# Tuning an antibody against a YcfA-like protein

The starting design is an antibody Fv of 235 residues, modelled against a YcfA-like protein from Bacillota.

Target sequence: MKSYSSREILKILNADGWYEVNCVGDHHQFKHPIKKGKVTVPHPKKDLPIRTVKSIFKQAGINIS

Starting design: VH: QVQLVQSGAEVKKPGASVKVSCKASGYTFTRNEMNWVRQATGQGLEWMGWMNSNSGITGYAQKFQGRVTMTRNTSISTAYMELSSLRSEDTAVYYCARLQFLDPENPSFAMDVWGQGTTVTVSS VL: QSVLTQPPSVSAAPGQKVTISCSGSSSNIGSHNVYWYQQLPGTAPKLLIYSNNKRPSGIPDRFSGSKSGTSATLGITGLQTGDEADYYCGTLDRSLWAAEVFGGGTKLTVL

A model of the two together, with the target as the first chain:
Amino acid sequence: MKSYSSREILKILNADGWYEVNCVGDHHQFKHPIKKGKVTVPHPKKDLPIRTVKSIFKQAGINIS
Amino acid sequence: QVQLVQSGAEVKKPGASVKVSCKASGYTFTRNEMNWVRQATGQGLEWMGWMNSNSGITGYAQKFQGRVTMTRNTSISTAYMELSSLRSEDTAVYYCARLQFLDPENPSFAMDVWGQGTTVTVSS
Amino acid sequence: QSVLTQPPSVSAAPGQKVTISCSGSSSNIGSHNVYWYQQLPGTAPKLLIYSNNKRPSGIPDRFSGSKSGTSATLGITGLQTGDEADYYCGTLDRSLWAAEVFGGGTKLTVL
Repeated sequence: MKSYSSREILKILNADGWYEVNCVGDHHQFKHPIKKGKVTVPHPKKDLPIRTVKSIFKQAGINIS
Repeated sequence: QVQLVQSGAEVKKPGASVKVSCKASGYTFTRNEMNWVRQATGQGLEWMGWMNSNSGITGYAQKFQGRVTMTRNTSISTAYMELSSLRSEDTAVYYCARLQFLDPENPSFAMDVWGQGTTVTVSS
Repeated sequence: QSVLTQPPSVSAAPGQKVTISCSGSSSNIGSHNVYWYQQLPGTAPKLLIYSNNKRPSGIPDRFSGSKSGTSATLGITGLQTGDEADYYCGTLDRSLWAAEVFGGGTKLTVL
């Protein structure tokens, strides 16, 4: 899995239909009109830890190789 | 059909501000990032920044940080770029461009639809 | 000074082929997919290639792209006078928080 910036994650979430519902500090929180749960993305980040990226994709139900 | 239609040409004096509009049609405006790119006469493309059309989150190129503001009005599917403290070197054609998600298996985005451009002339 | 380096101009006769190079670094081309734009005189740029080598609908297969290491190449075969344009490569730059970066552009002349 390649390195992802927070901007890249925000683009992928927006394309999948996630919308921001809250922001506390640099932590942006997202919900989806159909998918359950909440996704949190720290932004701005030049590079997100790979474990964080995998967790975000799992929480969002997004399959990226 | 997907379209981006920009506001008309502007003539400004140094120190003024300009606000360019970009009206989107033919797609769900809030599902895409809007980008702004400018081009001075005879020069290359210069990226100014991005805006998430849904959330309003922005990121600006370092060169424009503190002078540029990108906003939107989702009810009319319109994006805006405002550039302040204008100088003669800000004379350029300003484009809005939709950033489209083009390859989900190898995530790839590109500016697949561009506005027609708005000429901004800064002269004293 | 553009972040990505392209030759300022190339030329060839109708029917021939050209390549346009785009040279970057590990933080941009080396880390991200490359796209190419065609800008015909007096018009807005048009997406020509995305994901290094893929064409949007309506772009003929005589346009091709490739990427190797920190460099990318646009190939154009069967040149037509209507291909006279400026061509820009672009990508993201990791060191710039995924900002978009462009090449300086290459003017293609069809003689």

Every structure and binding outcome here comes from prediction, and none from experiment. Numbering is sequential along each chain and follows no antibody scheme. Binder residues carry a VH or VL label, and unlabelled residues belong to the target.

The Fv sits across a target helix that includes R7 through A15. VH E33 and VL E100 form salt bridges with R7, while VH L99, VH F101 and VH F109 of CDR-H3 cover K11, I12 and A15. CDR-H2 reaches the neighbouring strands, and CDR-L3 meets the loop from K45 to D47.

Each candidate is built from, and compared with, the best design so far, called the reference.

## 1. VH R31->K / VL W97->D

VH R31 in CDR-H1 rests against G17, and VL W97 in CDR-L3 lies along K45 and K46. The first edit keeps a positive charge, and the second trades an aromatic ring for an acid.

The candidate scores below the reference and is dropped. It cannot be placed reliably on the target, so contacts cannot show which edit is responsible.

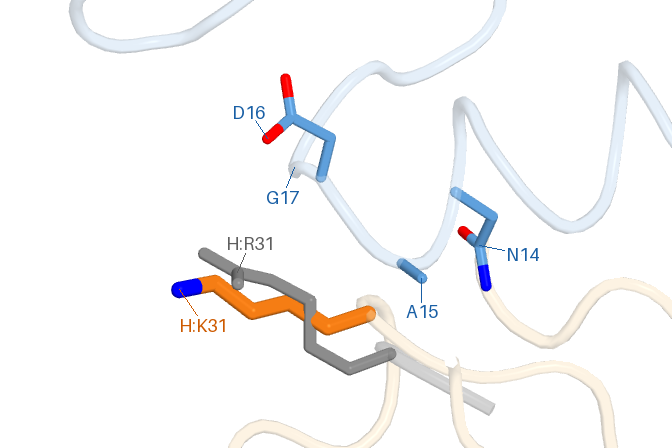
VH R31->K near target N14, A15, D16 and G17, with the old side chain in gray, the new one in orange and target residues in blue. Only one of the repeated predictions is pictured each time, with dashes for its possible hydrogen bonds; the description keeps to bonds found in a majority of the models.

## 2. VL H32->R

VL H32 in CDR-L1 only grazes K2 and E8. Arginine is longer and more reliably charged.

The modelled interface improves, and this becomes the reference. VL R32 forms a salt bridge with E8 and a hydrogen bond to the backbone of S3. These links probably outweigh the packing lost between VL R94 and D47.

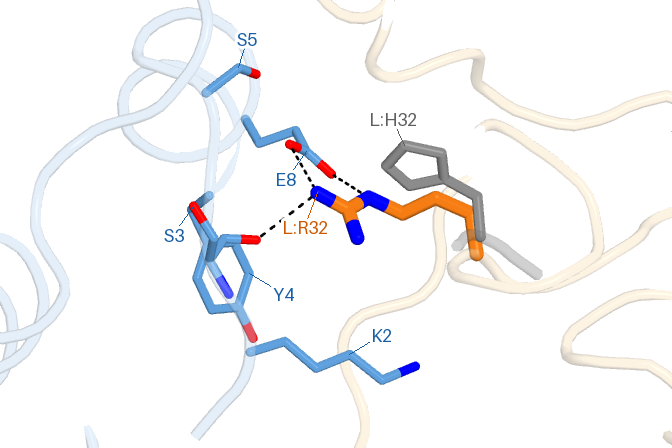
VL H32->R with target K2, S3, Y4, S5 and E8.

## 3. VH N106->T / VH P107->H

Both positions lie in CDR-H3. VH N106 has no consistent contact with the target, while VH P107 leans on I64 near the target's C-terminus.

The pair is superior by the score, and both edits are carried forward. VH H107 sits against I12 and hydrogen bonds to the backbone of N63, VH T106 brushes K2, and VH F109 now reaches A15. Histidine offers a polar ring that proline lacks, a plausible advantage, though neither edit is tested alone.

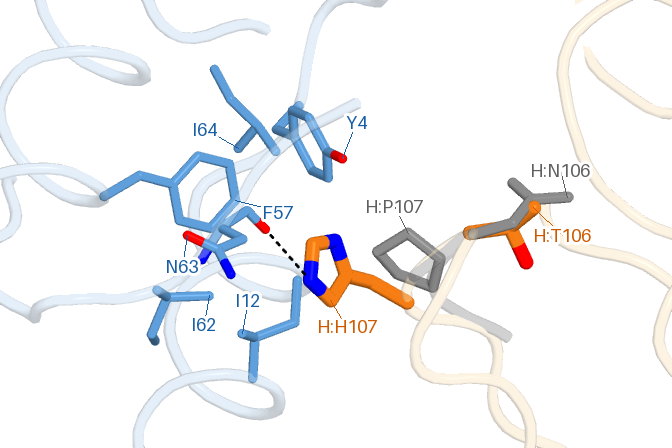
VH N106->T / VH P107->H with target Y4, I12, F57 and I62 to I64.

## 4. VL R94->S

In the current reference, VL R94 of CDR-L3 has a hydrogen bond to S3 and a salt bridge with D47. Serine is short and uncharged.

The score is essentially unchanged, and the reference stays. VL S94 just skims K46, while VL R32 gains packing against E8. That may compensate, or the original links may be worth little because water competes for the same groups.

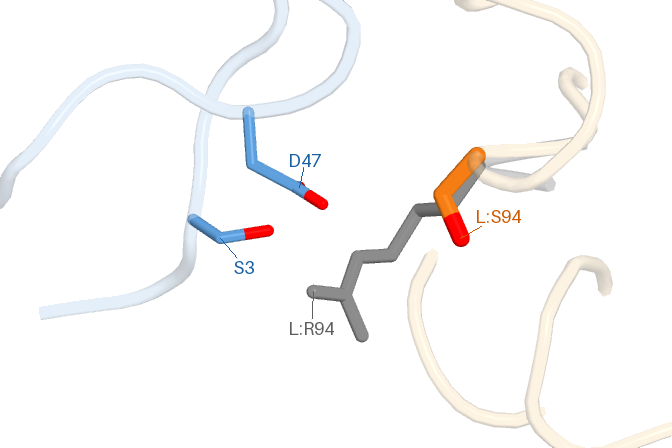
VL R94->S with target S3 and D47.

## 5. VH N52->R

VH N52 in CDR-H2 makes light contact with L10 and N14 on the helix. The edit replaces a compact amide with a long, charged side chain.

The predicted effect is strongly negative, so asparagine stays. VH R52 presses against N14 and F30 and hydrogen bonds to the backbone of W18, but the backbone of VH T30 loses its bond to N14. The added bulk may disturb the seating of neighbouring CDR-H1.

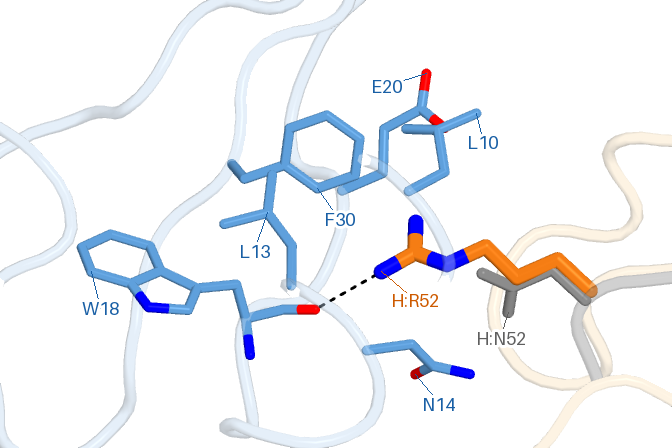
VH N52->R among target L10, L13, N14, W18, E20 and F30.

## 6. VH R31->V / VH N52->L

VH R31 now bonds to N14 through its own backbone, bonds to the backbone of A15 and rests on G17. VH N52 lightly touches L10 and N14. Both become hydrophobic.

This candidate scores level with the reference and is not adopted. VH V31 keeps only the N14 bond, VH L52 settles against L10 and N14, and VH E33 loses its packing with K11. Gains and losses may cancel, or both edits may be nearly neutral.

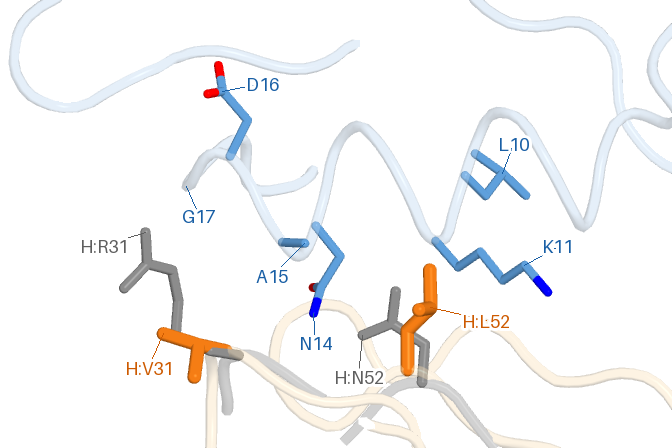
VH R31->V / VH N52->L with target L10, K11 and N14 to G17.

## 7. VH E33->K / VH F109->N

VH E33 in CDR-H1 pairs with R7 and lies against K11, while VH F109 covers K11, I12 and A15. One edit reverses a charge, and the other swaps a ring for a small amide.

The modelled interface deteriorates sharply, and the pair is discarded. No dependable pose emerges. A lysine facing R7 and K11 should be repelled, and asparagine should cover the helix poorly, but their shares of the damage cannot be separated.

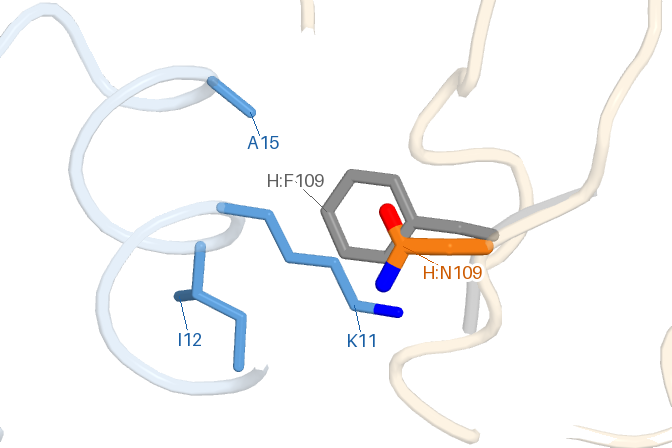
VH F109->N laid onto the reference pose, with target K11, I12 and A15.

## 8. VH W50->P

VH W50 in CDR-H2 lies against R7 and H43. Proline is much smaller and constrains the backbone.

The predicted effect is neutral, and the reference keeps its tryptophan. VH P50 still contacts R7 but no longer reaches H43, which suggests that the large ring is dispensable here.

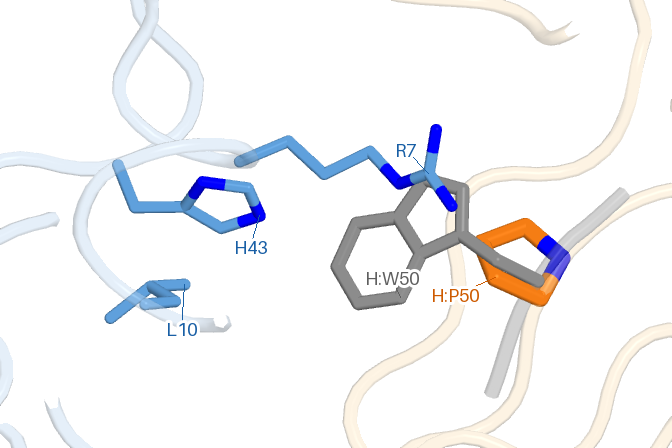
VH W50->P with target R7, L10 and H43.

## 9. VH E33->R / VH E105->L

VH E33, the partner of R7 and neighbour of K11, becomes arginine. VH E105 in CDR-H3, whose backbone bonds to S65, becomes leucine.

This candidate scores far below the reference and is set aside, with no trustworthy placement on the target. Both candidates that put a positive charge at VH 33 fare badly, consistent with repulsion from R7, although each carries a second edit.

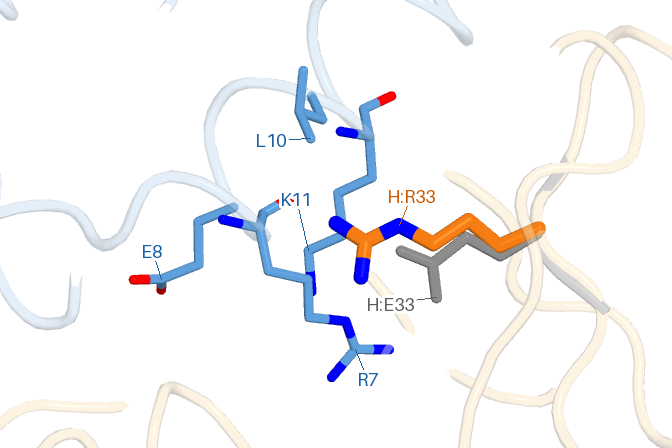
VH E33->R laid onto the reference pose, with target R7, E8, L10 and K11.

## 10. VH N32->S / VL L92->Y

VH N32 in CDR-H1 has a glancing contact with N14, and VL L92 in CDR-L3 sits against E8. The first shrinks and the second grows.

By the score the pair is markedly inferior, and neither edit is kept. Yet VL Y92 bonds to S5 and contacts R7 and E8, and VH H107 gains contacts with Y4 and F57. The backbone of VH S32 bonds to N14 as that of VH R31 lets go. These contacts do not explain so large a decline.

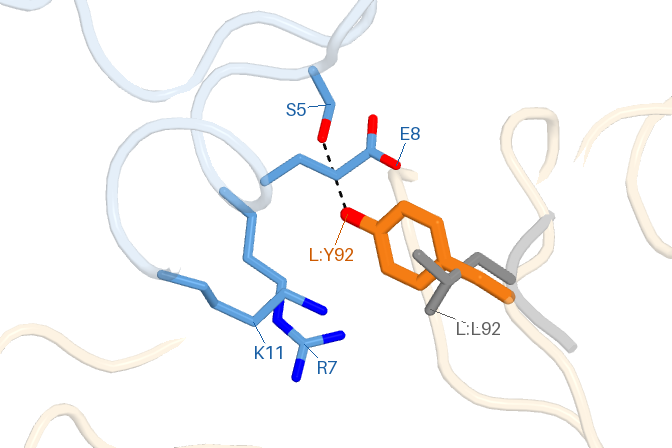
VL L92->Y with target S5, R7, E8 and K11.

## 11. VL W97->D

This edit from candidate 1 now appears alone. The ring of VL W97 spans K45 and K46, and aspartate puts a negative charge near those lysines.

The predicted effect is negative, so tryptophan remains. VL D97 touches only K46 and forms no salt bridge, while VL A98 loses contact with E8. Lysine has a long hydrocarbon stem, and a broad ring across two such stems apparently serves better than a short acid.

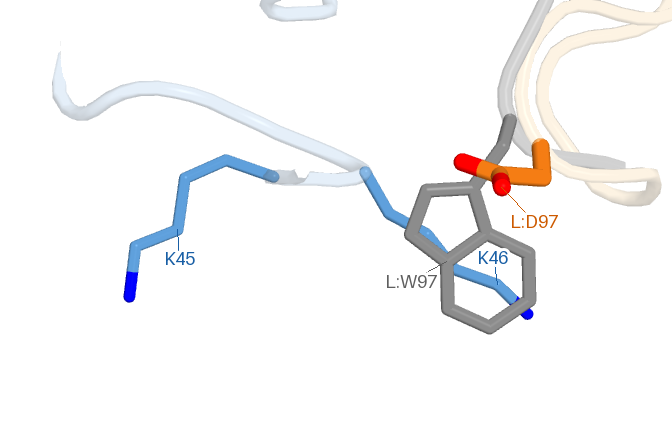
VL W97->D with target K45 and K46.

## 12. VL L92->V

VL L92, which rests on E8, is shortened to valine and stays hydrophobic.

The score hardly moves, and the reference stands. VL V92 has only faint contact with E8 and K11, so close packing at this position seems to contribute little.

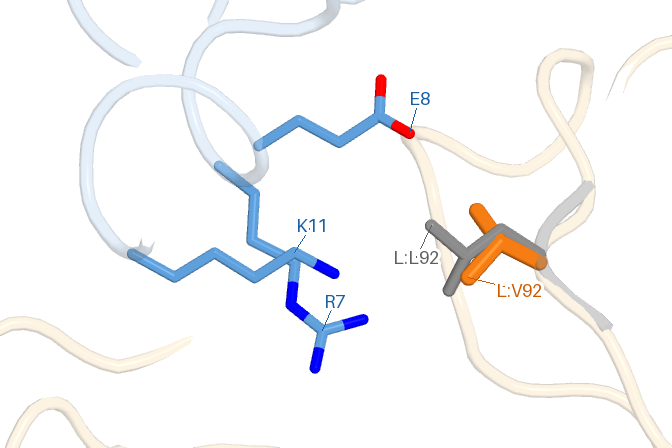
VL L92->V with target R7, E8 and K11.

## 13. VH F109->W

VH F109 fits against K11, I12 and A15 on the helix. Tryptophan keeps the aromatic character and adds a second ring.

The candidate is far inferior by the score and is rejected. The prediction settles on no reliable pose, leaving no new contacts to inspect. A likely reading is that the space between CDR-H3 and the helix accommodates phenylalanine but is too tight for tryptophan.

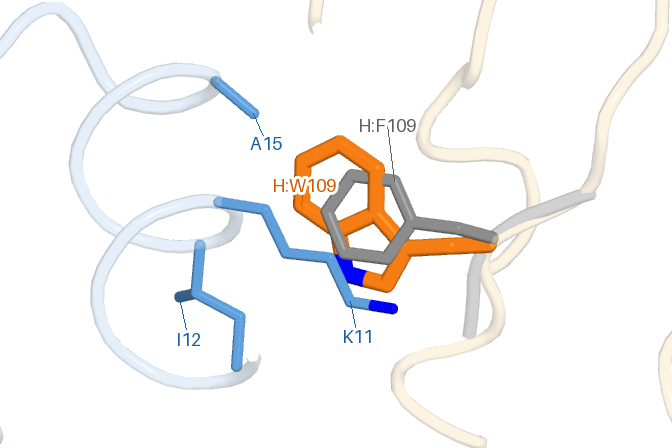
VH F109->W laid onto the reference pose, with target K11, I12 and A15.

## 14. VH R31->T / VL W97->D

VH R31 contacts N14, A15 and G17 at the end of the helix. Its change to threonine is combined with aspartate in place of VL W97, the cover for K45 and K46.

The modelled interface deteriorates greatly, and the reference holds. VH T31 keeps only its backbone bond to N14, and VL D97 scarcely reaches K46. VH T30 loses its bond to N14, and VL A98 its contact with E8. The decline exceeds that of VL W97->D alone, suggesting that threonine adds a cost in this setting, perhaps by shifting CDR-H1.

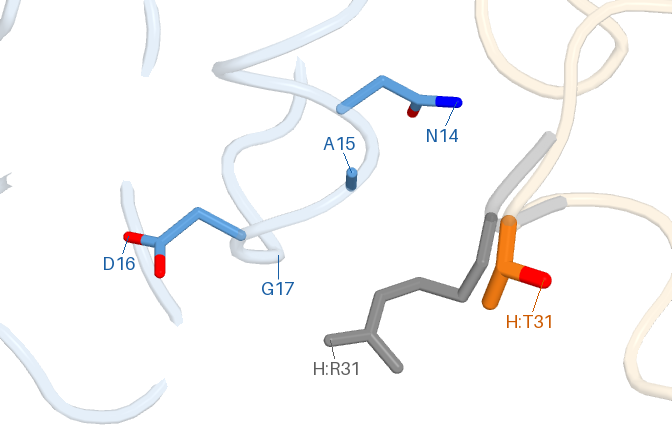
VH R31->T with target N14, A15, D16 and G17.

## 15. VH R31->N / VH N52->Y

These positions flank N14: VH R31 also contacts A15 and G17, while VH N52 brushes L10. The edits shorten the first and give the second a bulky ring.

The pair scores below the reference and is not retained. VH N31 keeps the backbone bond to N14, and VH Y52 lies against N14, bonding to it and to the backbone of W18. As with arginine at VH 52, the bond from VH T30 to N14 disappears. Crowding may again be involved, though the edit at VH 31 could contribute.

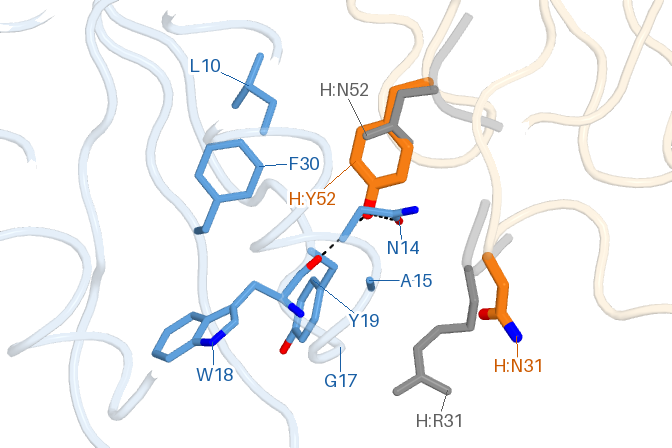
VH R31->N / VH N52->Y with target L10, N14, A15, G17 to Y19 and F30.

## 16. VH W50->Q

VH W50, lying against R7 and H43, now becomes a flexible, polar glutamine.

The predicted effect is heavily negative, and the edit is dropped. VH Q50 still touches R7 and bonds to K11, which gains a salt bridge with VL E100. However, VH E33 loses its salt bridge with R7, VH T30 its bond to N14, and VH R31 its contact with G17. Since proline is tolerated, the likely problem is that glutamine rearranges the polar network, more than that the ring is missing.

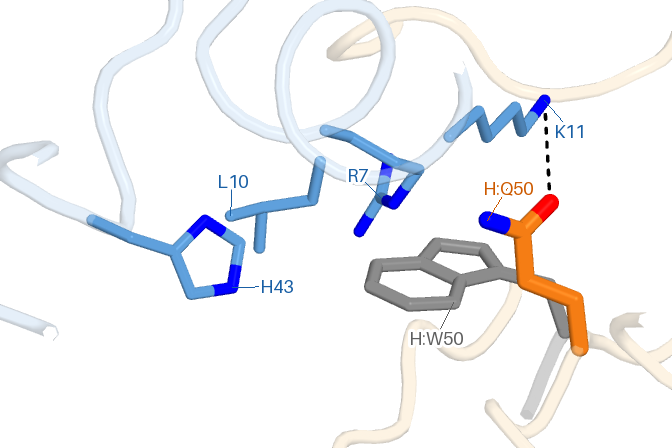
VH W50->Q with target R7, L10, K11 and H43.

## 17. VH F101->L

VH F101 in CDR-H3 rests on A15. Leucine is also hydrophobic, but smaller and branched.

This candidate scores above the reference and replaces it. VH L101 rests on the same alanine, so the contacts offer no clear explanation. Leucine may simply fit that small surface more comfortably than a flat ring.

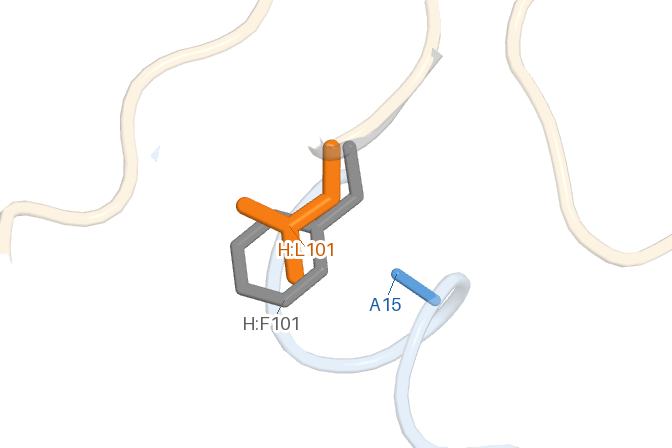
VH F101->L with target A15.

## 18. VL R32->P

VL R32 pairs with E8 and bonds to the backbone of S3, but also sits close to the positive charge of K2. Proline removes the charge and stiffens CDR-L1.

The result is inferior by the score, so arginine stays. VL P32 makes no lasting contact with the target. Losing the links to E8 and S3 probably costs more than any relief from repulsion near K2 returns.

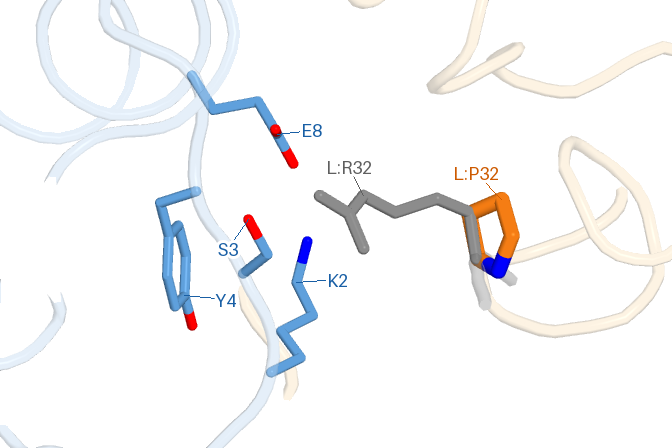
VL R32->P with target K2, S3, Y4 and E8.

## The final design and what this target wants

Candidate 17 is the best overall. It carries VL H32->R / VH N106->T / VH P107->H / VH F101->L, scores far above the start and has a confidently predicted interface.

Final design: VH: QVQLVQSGAEVKKPGASVKVSCKASGYTFTRNEMNWVRQATGQGLEWMGWMNSNSGITGYAQKFQGRVTMTRNTSISTAYMELSSLRSEDTAVYYCARLQLLDPETHSFAMDVWGQGTTVTVSS VL: QSVLTQPPSVSAAPGQKVTISCSGSSSNIGSRNVYWYQQLPGTAPKLLIYSNNKRPSGIPDRFSGSKSGTSATLGITGLQTGDEADYYCGTLDRSLWAAEVFGGGTKLTVL

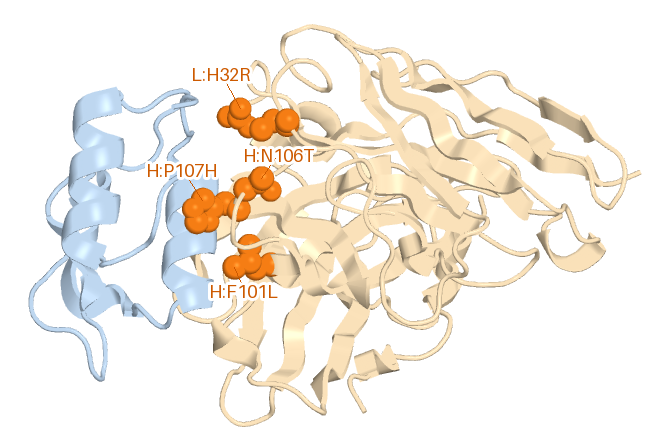
The final complex, with the target in pale blue, the binder in pale orange and side chains that differ from the start as orange spheres.

The predictions favor a binder that matches the charges on the target helix. R7 is met by acids at VH 33 and VL 100, supported by hydrogen bonds from VH N35 and the backbone of VL A98. E8 is met by arginine at VL 32, which also reaches the backbone of S3.

They also favor well-sized hydrophobic side chains: phenylalanine at VH 109 over K11, I12 and A15, leucine at VH 101 on A15, and tryptophan at VL 97 across P44, K45 and K46. Histidine at VH 107, introduced together with threonine at VH 106, links the helix to the target's tail. A compact residue at VH 52 appears to leave CDR-H1 free to hold N14 through its backbone.

The modelled results argue against positive charge at VH 33, tryptophan at VH 109, glutamine at VH 50, very large residues at VH 52, aspartate at VL 97 and proline at VL 32. Serine at VL 94, valine at VL 92 and proline at VH 50 are each tolerated. Across the series, extra contacts bring no predicted benefit when they come at the expense of the existing bonds to R7 and N14.